User: How does this 78-residue minibinder sit on its target, an anti-sigma factor antagonist from Streptomycetaceae?

Target: MPEYALTIEVRTRPVGVTVVALAGELDHHTAPRLHRAVERTAEDLPLVLDLTRLGFCDSVGVAELLFAFRRTRAAGTSLALAGTSPDLGRLLAMAGVDGLLPSHDTVDAAVGALHRGG

Starting design: SAHEERYERRLENNEELVGYLQQMVKLVQRAVELDEQLAEAEGDDERRAELRRQIRETEEEIYEVFRENVPNAKELDP

Computed backbone of the complex, before any changes:
Amino acid sequence: MPEYALTIEVRTRPVGVTVVALAGELDHHTAPRLHRAVERTAEDLPLVLDLTRLGFCDSVGVAELLFAFRRTRAAGTSLALAGTSPDLGRLLAMAGVDGLLPSHDTVDAAVGALHRGG
Amino acid sequence: SAHEERYERRLENNEELVGYLQQMVKLVQRAVELDEQLAEAEGDDERRAELRRQIRETEEEIYEVFRENVPNAKELDP
Repeated sequence: MPEYALTIEVRTRPVGVTVVALAGELDHHTAPRLHRAVERTAEDLPLVLDLTRLGFCDSVGVAELLFAFRRTRAAGTSLALAGTSPDLGRLLAMAGVDGLLPSHDTVDAAVGALHRGG
Repeated sequence: SAHEERYERRLENNEELVGYLQQMVKLVQRAVELDEQLAEAEGDDERRAELRRQIRETEEEIYEVFRENVPNAKELDP
């Protein structure tokens, strides 16, 4: 279990953006943990999903990113991704997700974009 | 090697399952459009009630698409 586990760290930045940092693998076994972690974040703040240390993400993981996006839009806020791998980027593009979820090279860039835009 | 074969099969599974993700994306886009229409319908109680119903139906469809296409959907049920 631990070597397949997803590690999740949640921090709210002083500028009013929540960062949820993921390490490990996001798949059908671990996605429920991310779902619950996102549900516990403040609904009224923009959300960054930091994927810079994510080693693998399958279609179920992408579905979970969409659920997180829907939650932020339903609450009137926004979501951005940071640090998508080339393989994940291709999956997002094939699914059409990249048109919904802006991606940035770094967490700081994502936070800056969401803080300025809203 | 076994590692390379497992990785390759995981990539192949992703390509086979992209179709349901595309369906989910279209439904999520529809939900966003409905959210925008709801915000524009301030003061119209009947229109807002109808839009809220459509939003709930759309969200249910998103989960239905997901559940129909994921082998262990019960473990992921929100």

Advisor: Every structure and outcome here is a computer prediction, not a measurement. The binder's first helix lays Leu21, Met24, Val25 and Val28 across a hydrophobic target surface that includes Ala63, Leu66, Phe67 and Leu100. Its second helix adds Phe66. Salt bridges flank this patch, joining binder Arg10 to target Glu25 and Asp27, and binder Asp35 and Glu59 to target Arg70.

User: Binder Val18 rests against target Met94. What does Val18Ala do?

Advisor: The design ranks lower than the start. Alanine only grazes target Leu91, probably being too short to cover the methionine.

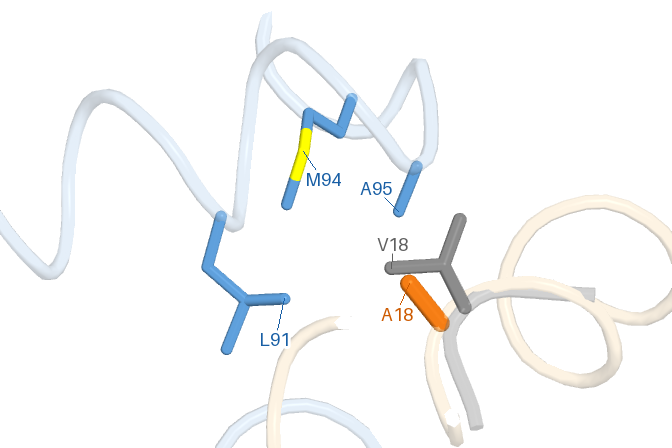
Val18Ala near target Leu91, Met94 and Ala95, with the old side chain gray, the new one orange and target residues blue. Only one of the repeated predictions is pictured each time, with dashes for its possible hydrogen bonds; a bond that most other predictions lack is treated as absent in the text.

User: Binder Phe66 contacts target Val60, Ala63 and Phe67. How about Phe66Tyr?

Advisor: The ranking is essentially unchanged, so the start remains the current lead. Tyrosine keeps the same partners, suggesting that the ring does the work and the hydroxyl adds little.

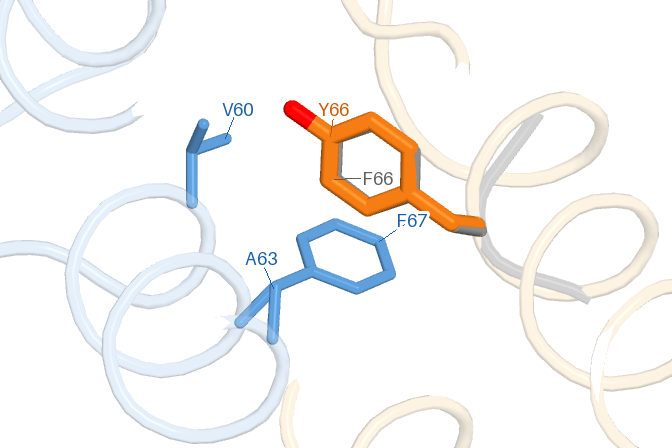
Phe66Tyr with target Val60, Ala63 and Phe67.

User: And Glu15Lys/Gln22Ile? Binder Glu15 brushes target Met94, while binder Gln22 hydrogen-bonds to that residue's backbone and touches target Ala95.

Advisor: The pair is predicted to destabilize the complex greatly. Neither new residue holds a steady target contact, and binder Val18 leaves target Met94. Isoleucine's side chain cannot hydrogen-bond, which may explain the drop, though the charge reversal could contribute.

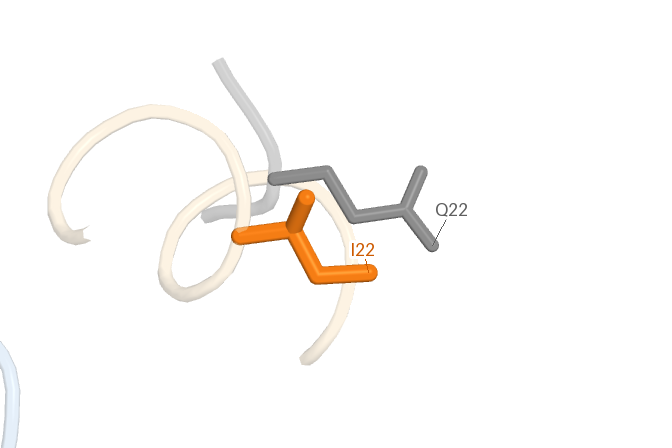
Gln22Ile, with the old binder overlaid on the new pose and no target residue close enough to draw.

User: Binder Gln37 has no lasting contact with the target. Does Gln37Glu matter?

Advisor: It ranks about level with the current lead and is not kept. The glutamate finds no target partner either.

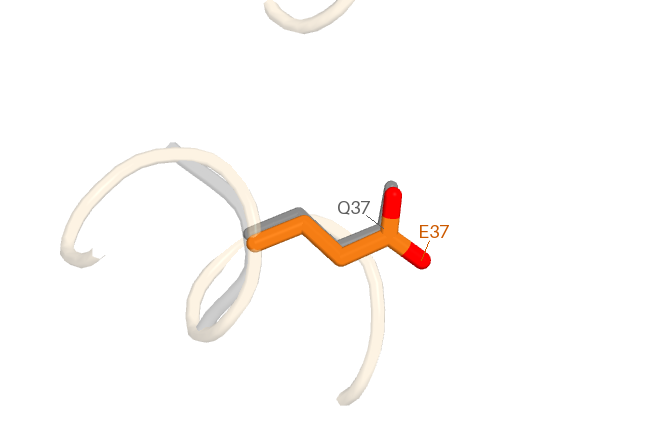
Gln37Glu, with no target residue close enough to draw.

User: What about Arg10Asn/Asp35Arg? Binder Arg10 pairs with target Glu25 and Asp27 and leans on Phe56; binder Asp35 pairs with target Arg70.

Advisor: This design ranks far lower. The binder shifts, its Asn10 just reaching target Asp58 and its Arg35 lying against target Ala74. Losing salt bridges at both ends is the likely cause, but the two effects cannot be separated.

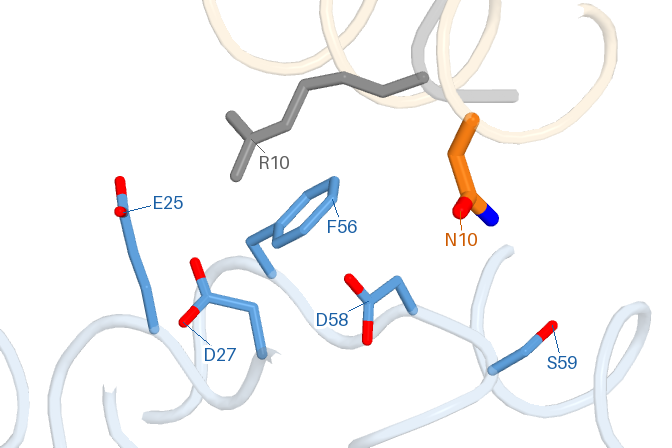
Arg10Asn with target Glu25, Asp27, Phe56, Asp58 and Ser59.

User: Arg10Ile/Glu59Ala changes that same arginine and the binder's other partner for target Arg70. How does it fare?

Advisor: It ranks much lower than the current lead. No reliable pose emerges, so the new contacts are unknown. Neither side chain can form a salt bridge, which plausibly leaves the binder poorly anchored.

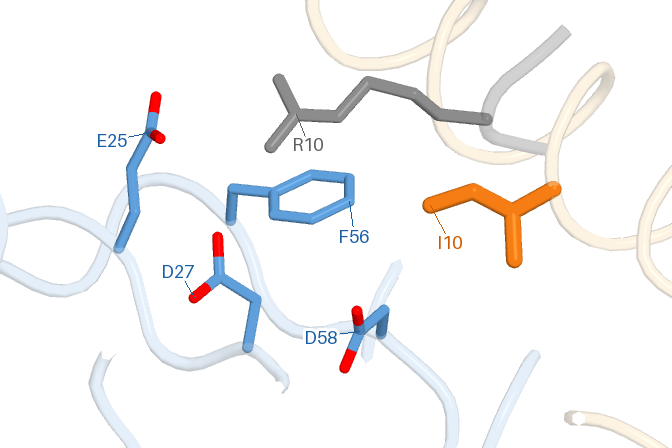
Arg10Ile with target Glu25, Asp27, Phe56 and Asp58.

User: Binder Leu21 nestles among target Ser59, Val62, Ala63 and Ala95. What happens with Leu21Ala?

Advisor: It is predicted to destabilize the complex severely. Alanine reaches only target Ser59. Binder Tyr20 also loses its hydrogen bonds to that serine, and binder Met24 comes off target Leu66. Leucine's bulk seems both to fill a hollow and to keep its neighbors seated.

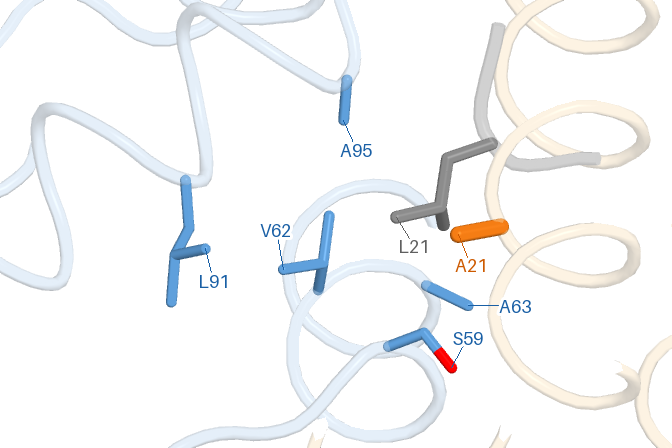
Leu21Ala with target Ser59, Val62, Ala63, Leu91 and Ala95.

User: And Val28Leu/Gln54Glu? Binder Val28 touches target Phe69 and Leu100, while binder Gln54 has no steady target partner.

Advisor: This ranks higher and becomes the current lead, with both replacements carried forward. Leucine keeps valine's contacts and adds target Leu66 and Arg70. Binder Glu36 gains a salt bridge to target Arg73, and binder Asn14 a hydrogen bond to the backbone of target Cys57. Since binder Glu54 stays off the target, fuller packing by leucine is a plausible reason, though neither replacement is tested alone.

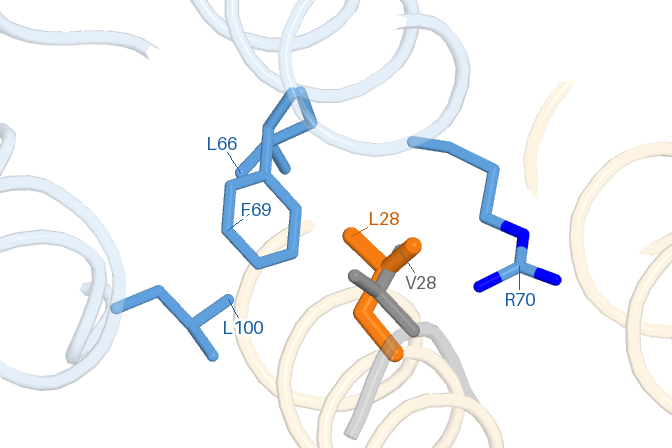
Val28Leu with target Leu66, Phe69, Arg70 and Leu100.

User: Lys74, in the binder's tail loop, makes no consistent target contact. What does Lys74Arg do?

Advisor: The ranking hardly moves, and lysine stays. Arginine carries the same charge and likewise does not engage the target.

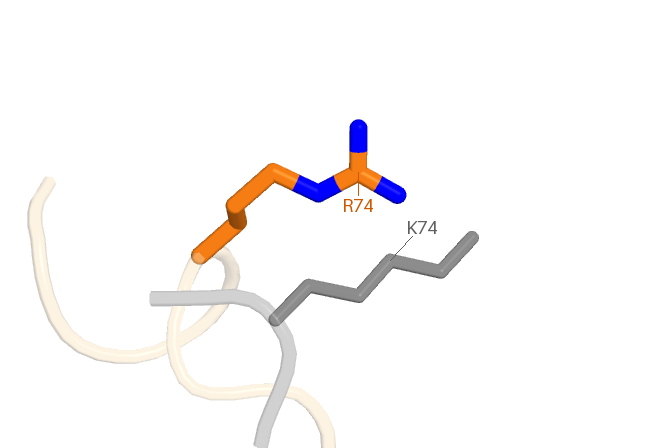
Lys74Arg, with the old binder overlaid on the new pose and no target residue within drawing range.

User: How about Asn14Ile/Ala31Gly? Binder Asn14 hydrogen-bonds to the target backbone at Cys57 and Ser59 and touches Asp58 and Leu91; binder Ala31 skims target Arg70.

Advisor: Together they rank far lower. Isoleucine retains only target Leu91, glycine has no steady contact, and binder Arg10 loses its salt bridges. The asparagine's amide may position this end of the helix, but glycine also tends to weaken helices, so either could be responsible.

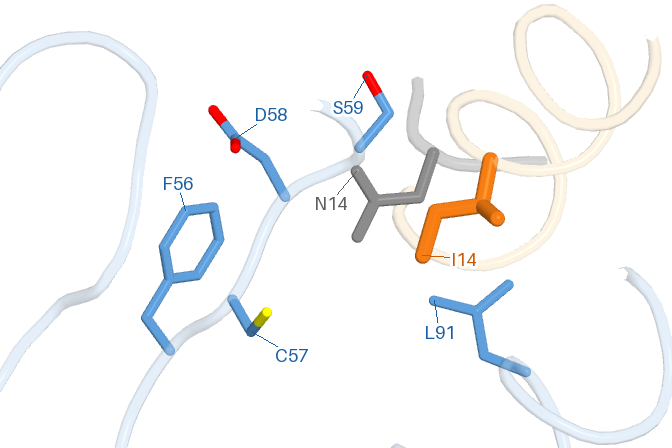
Asn14Ile with target Phe56, Cys57, Asp58, Ser59 and Leu91.

User: Binder Val32 lies against target Phe69 and Arg73. What about Val32Glu?

Advisor: It roughly ties with the current lead and is not adopted. Glutamate preserves that packing and forms salt bridges with target Arg70 and Arg73, while binder Glu36 loses its bridge to the latter. That exchange, plus the cost of stripping water from a charge, may cancel any gain.

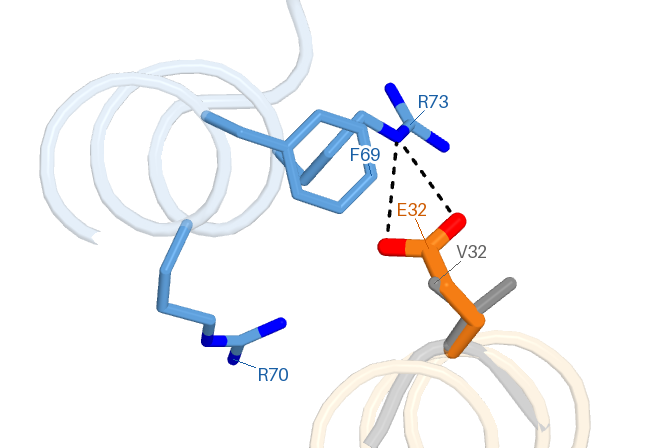
Val32Glu with target Phe69, Arg70 and Arg73.

User: Leu28Tyr/Val32Asn changes the same valine, plus the leucine touching target Leu66, Phe69, Arg70 and Leu100. What is the result?

Advisor: The combination is predicted to destabilize the complex. Tyrosine hydrogen-bonds to the backbone of target Leu66 but gives up target Phe69. Asparagine touches only that phenylalanine, and the bridge from binder Glu36 to target Arg73 disappears. These more polar side chains may fit the patch less well, though their shares are unknown.

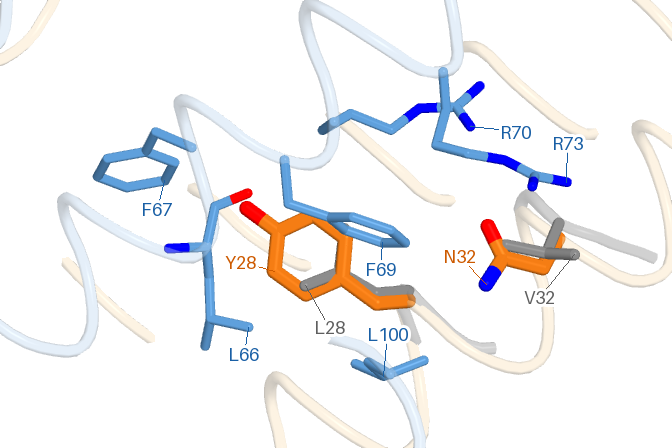
Leu28Tyr/Val32Asn with target Leu66, Phe67, Phe69, Arg70, Arg73 and Leu100.

User: And Arg10Ile/Val32Asp? The arginine meets target Glu25, Asp27 and Phe56, and the valine target Phe69 and Arg73.

Advisor: That design ranks lower. Isoleucine sits on target Phe56 and Asp58 without the salt bridges, and binder Tyr7 loses its hydrogen bond to target Asp87. Aspartate pairs with target Arg73 but leaves Phe69. This bridge and new packing by binder His3 and Arg6 apparently fall short of offsetting the losses.

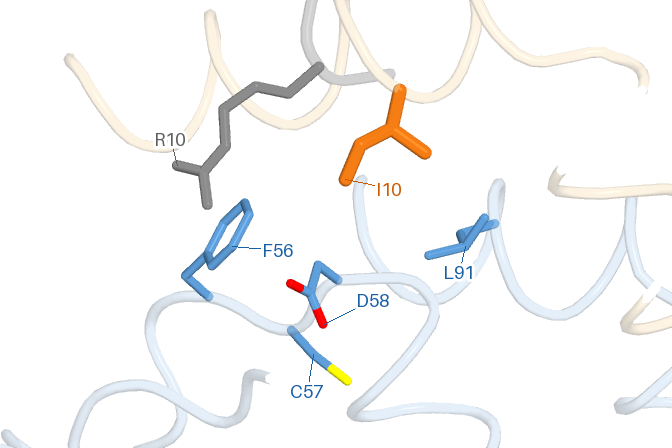
Arg10Ile, with the old binder overlaid on the new pose, near target Phe56, Cys57, Asp58 and Leu91.

User: What of Leu28Ala/Asn72Thr? Binder Leu28 spans target Leu66, Phe69, Arg70 and Leu100; Asn72, in the binder's loop, has no regular target contact.

Advisor: It ranks far below the current lead. Alanine holds only target Leu66, threonine stays off the target, and even distant binder Leu11 and Asn14 lose contacts. An underfilled site at binder position 28 seems the likelier cause, although the loop replacement cannot be excluded.

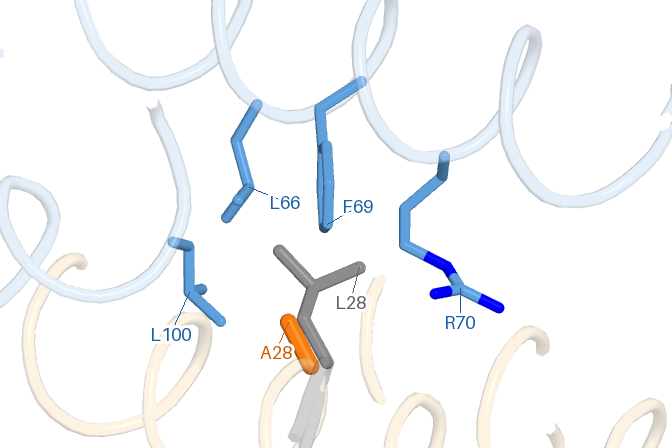
Leu28Ala with target Leu66, Phe69, Arg70 and Leu100.

User: Binder Leu17 rests on target Ser59. How does Leu17Asp fare?

Advisor: It is predicted to stabilize the complex, and this design becomes the current lead. Aspartate still touches the serine and now hydrogen-bonds to it, although binder Val18 slips off target Ala95. A hydrogen-bond acceptor probably suits this polar spot better than a hydrocarbon does.

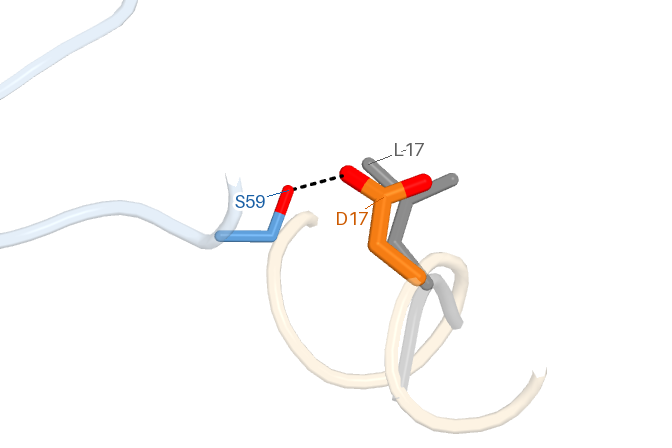
Leu17Asp with target Ser59.

User: Binder Lys74 still lacks a steady target partner. What does Lys74Arg do in this background?

Advisor: It makes no appreciable difference to the ranking and is left out. Arginine again settles on no target residue.

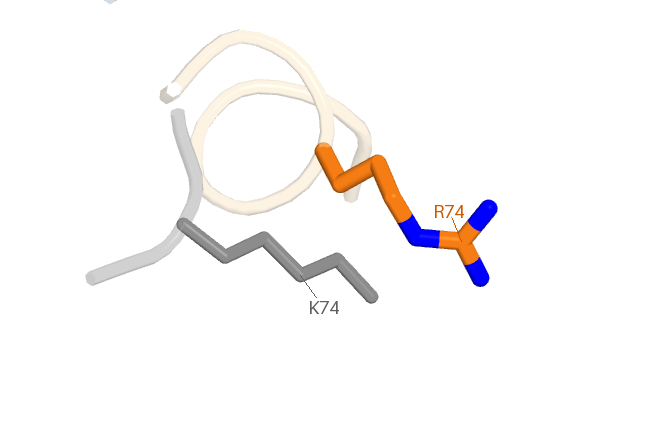
Lys74Arg, with the old binder overlaid on the new pose and no target residue near enough to show.

User: And Asn69Leu/Lys74Arg? Neither that lysine nor Asn69, on the binder's second helix, steadily touches the target.

Advisor: The design ranks about the same, so the current lead stands. Leucine meets target Ser59 and Val60, and arginine brushes target His28. However, binder Tyr20 loses its hydrogen bonds and packing with the serine, so one set of contacts may simply replace another.

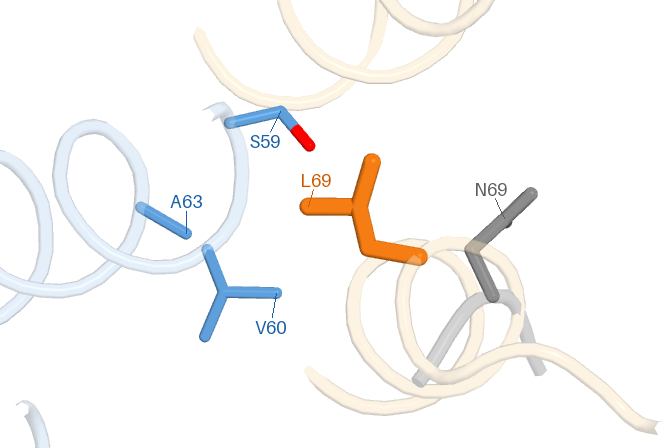
Asn69Leu with target Ser59, Val60 and Ala63.

User: Which design is best overall?

Advisor: The one carrying Leu17Asp/Val28Leu/Gln54Glu. It ranks higher than the start, and its interface is predicted with confidence.

Final design: SAHEERYERRLENNEEDVGYLQQMVKLLQRAVELDEQLAEAEGDDERRAELRREIRETEEEIYEVFRENVPNAKELDP

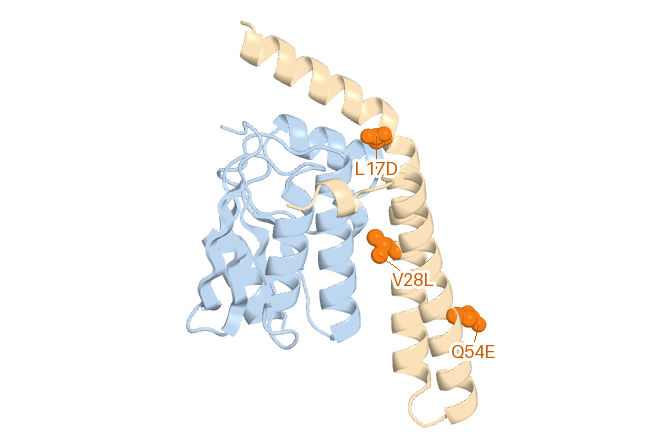
The final complex, with the target pale blue, the binder pale orange and the Leu17Asp/Val28Leu/Gln54Glu side chains as orange spheres.

User: What does this target want from a binder?

Advisor: The predictions favor a helix with a well-filled hydrophobic face. Leucine at binder position 21 has the most direct support. Leucine at 28 also looks favorable, on evidence from paired replacements, and valine beats alanine at 18. On the second helix, position 66 accepts phenylalanine or tyrosine.

Around that core they favor matched polar groups: binder Asp17 for target Ser59, binder Asn14 and Gln22 for the target's backbone, binder Arg10 for target Glu25 and Asp27, and binder Asp35 and Glu59 for target Arg70. Of these, only Asp17 is isolated by a single replacement.

They argue against shrinking the core leucines, swapping the backbone-binding amides for hydrophobic side chains, or removing the flanking salt bridges. Extra contacts at binder positions 32 and 69 bring no predicted gain, perhaps because they displace existing ones, and mild changes away from the target at 37 and 74 matter little.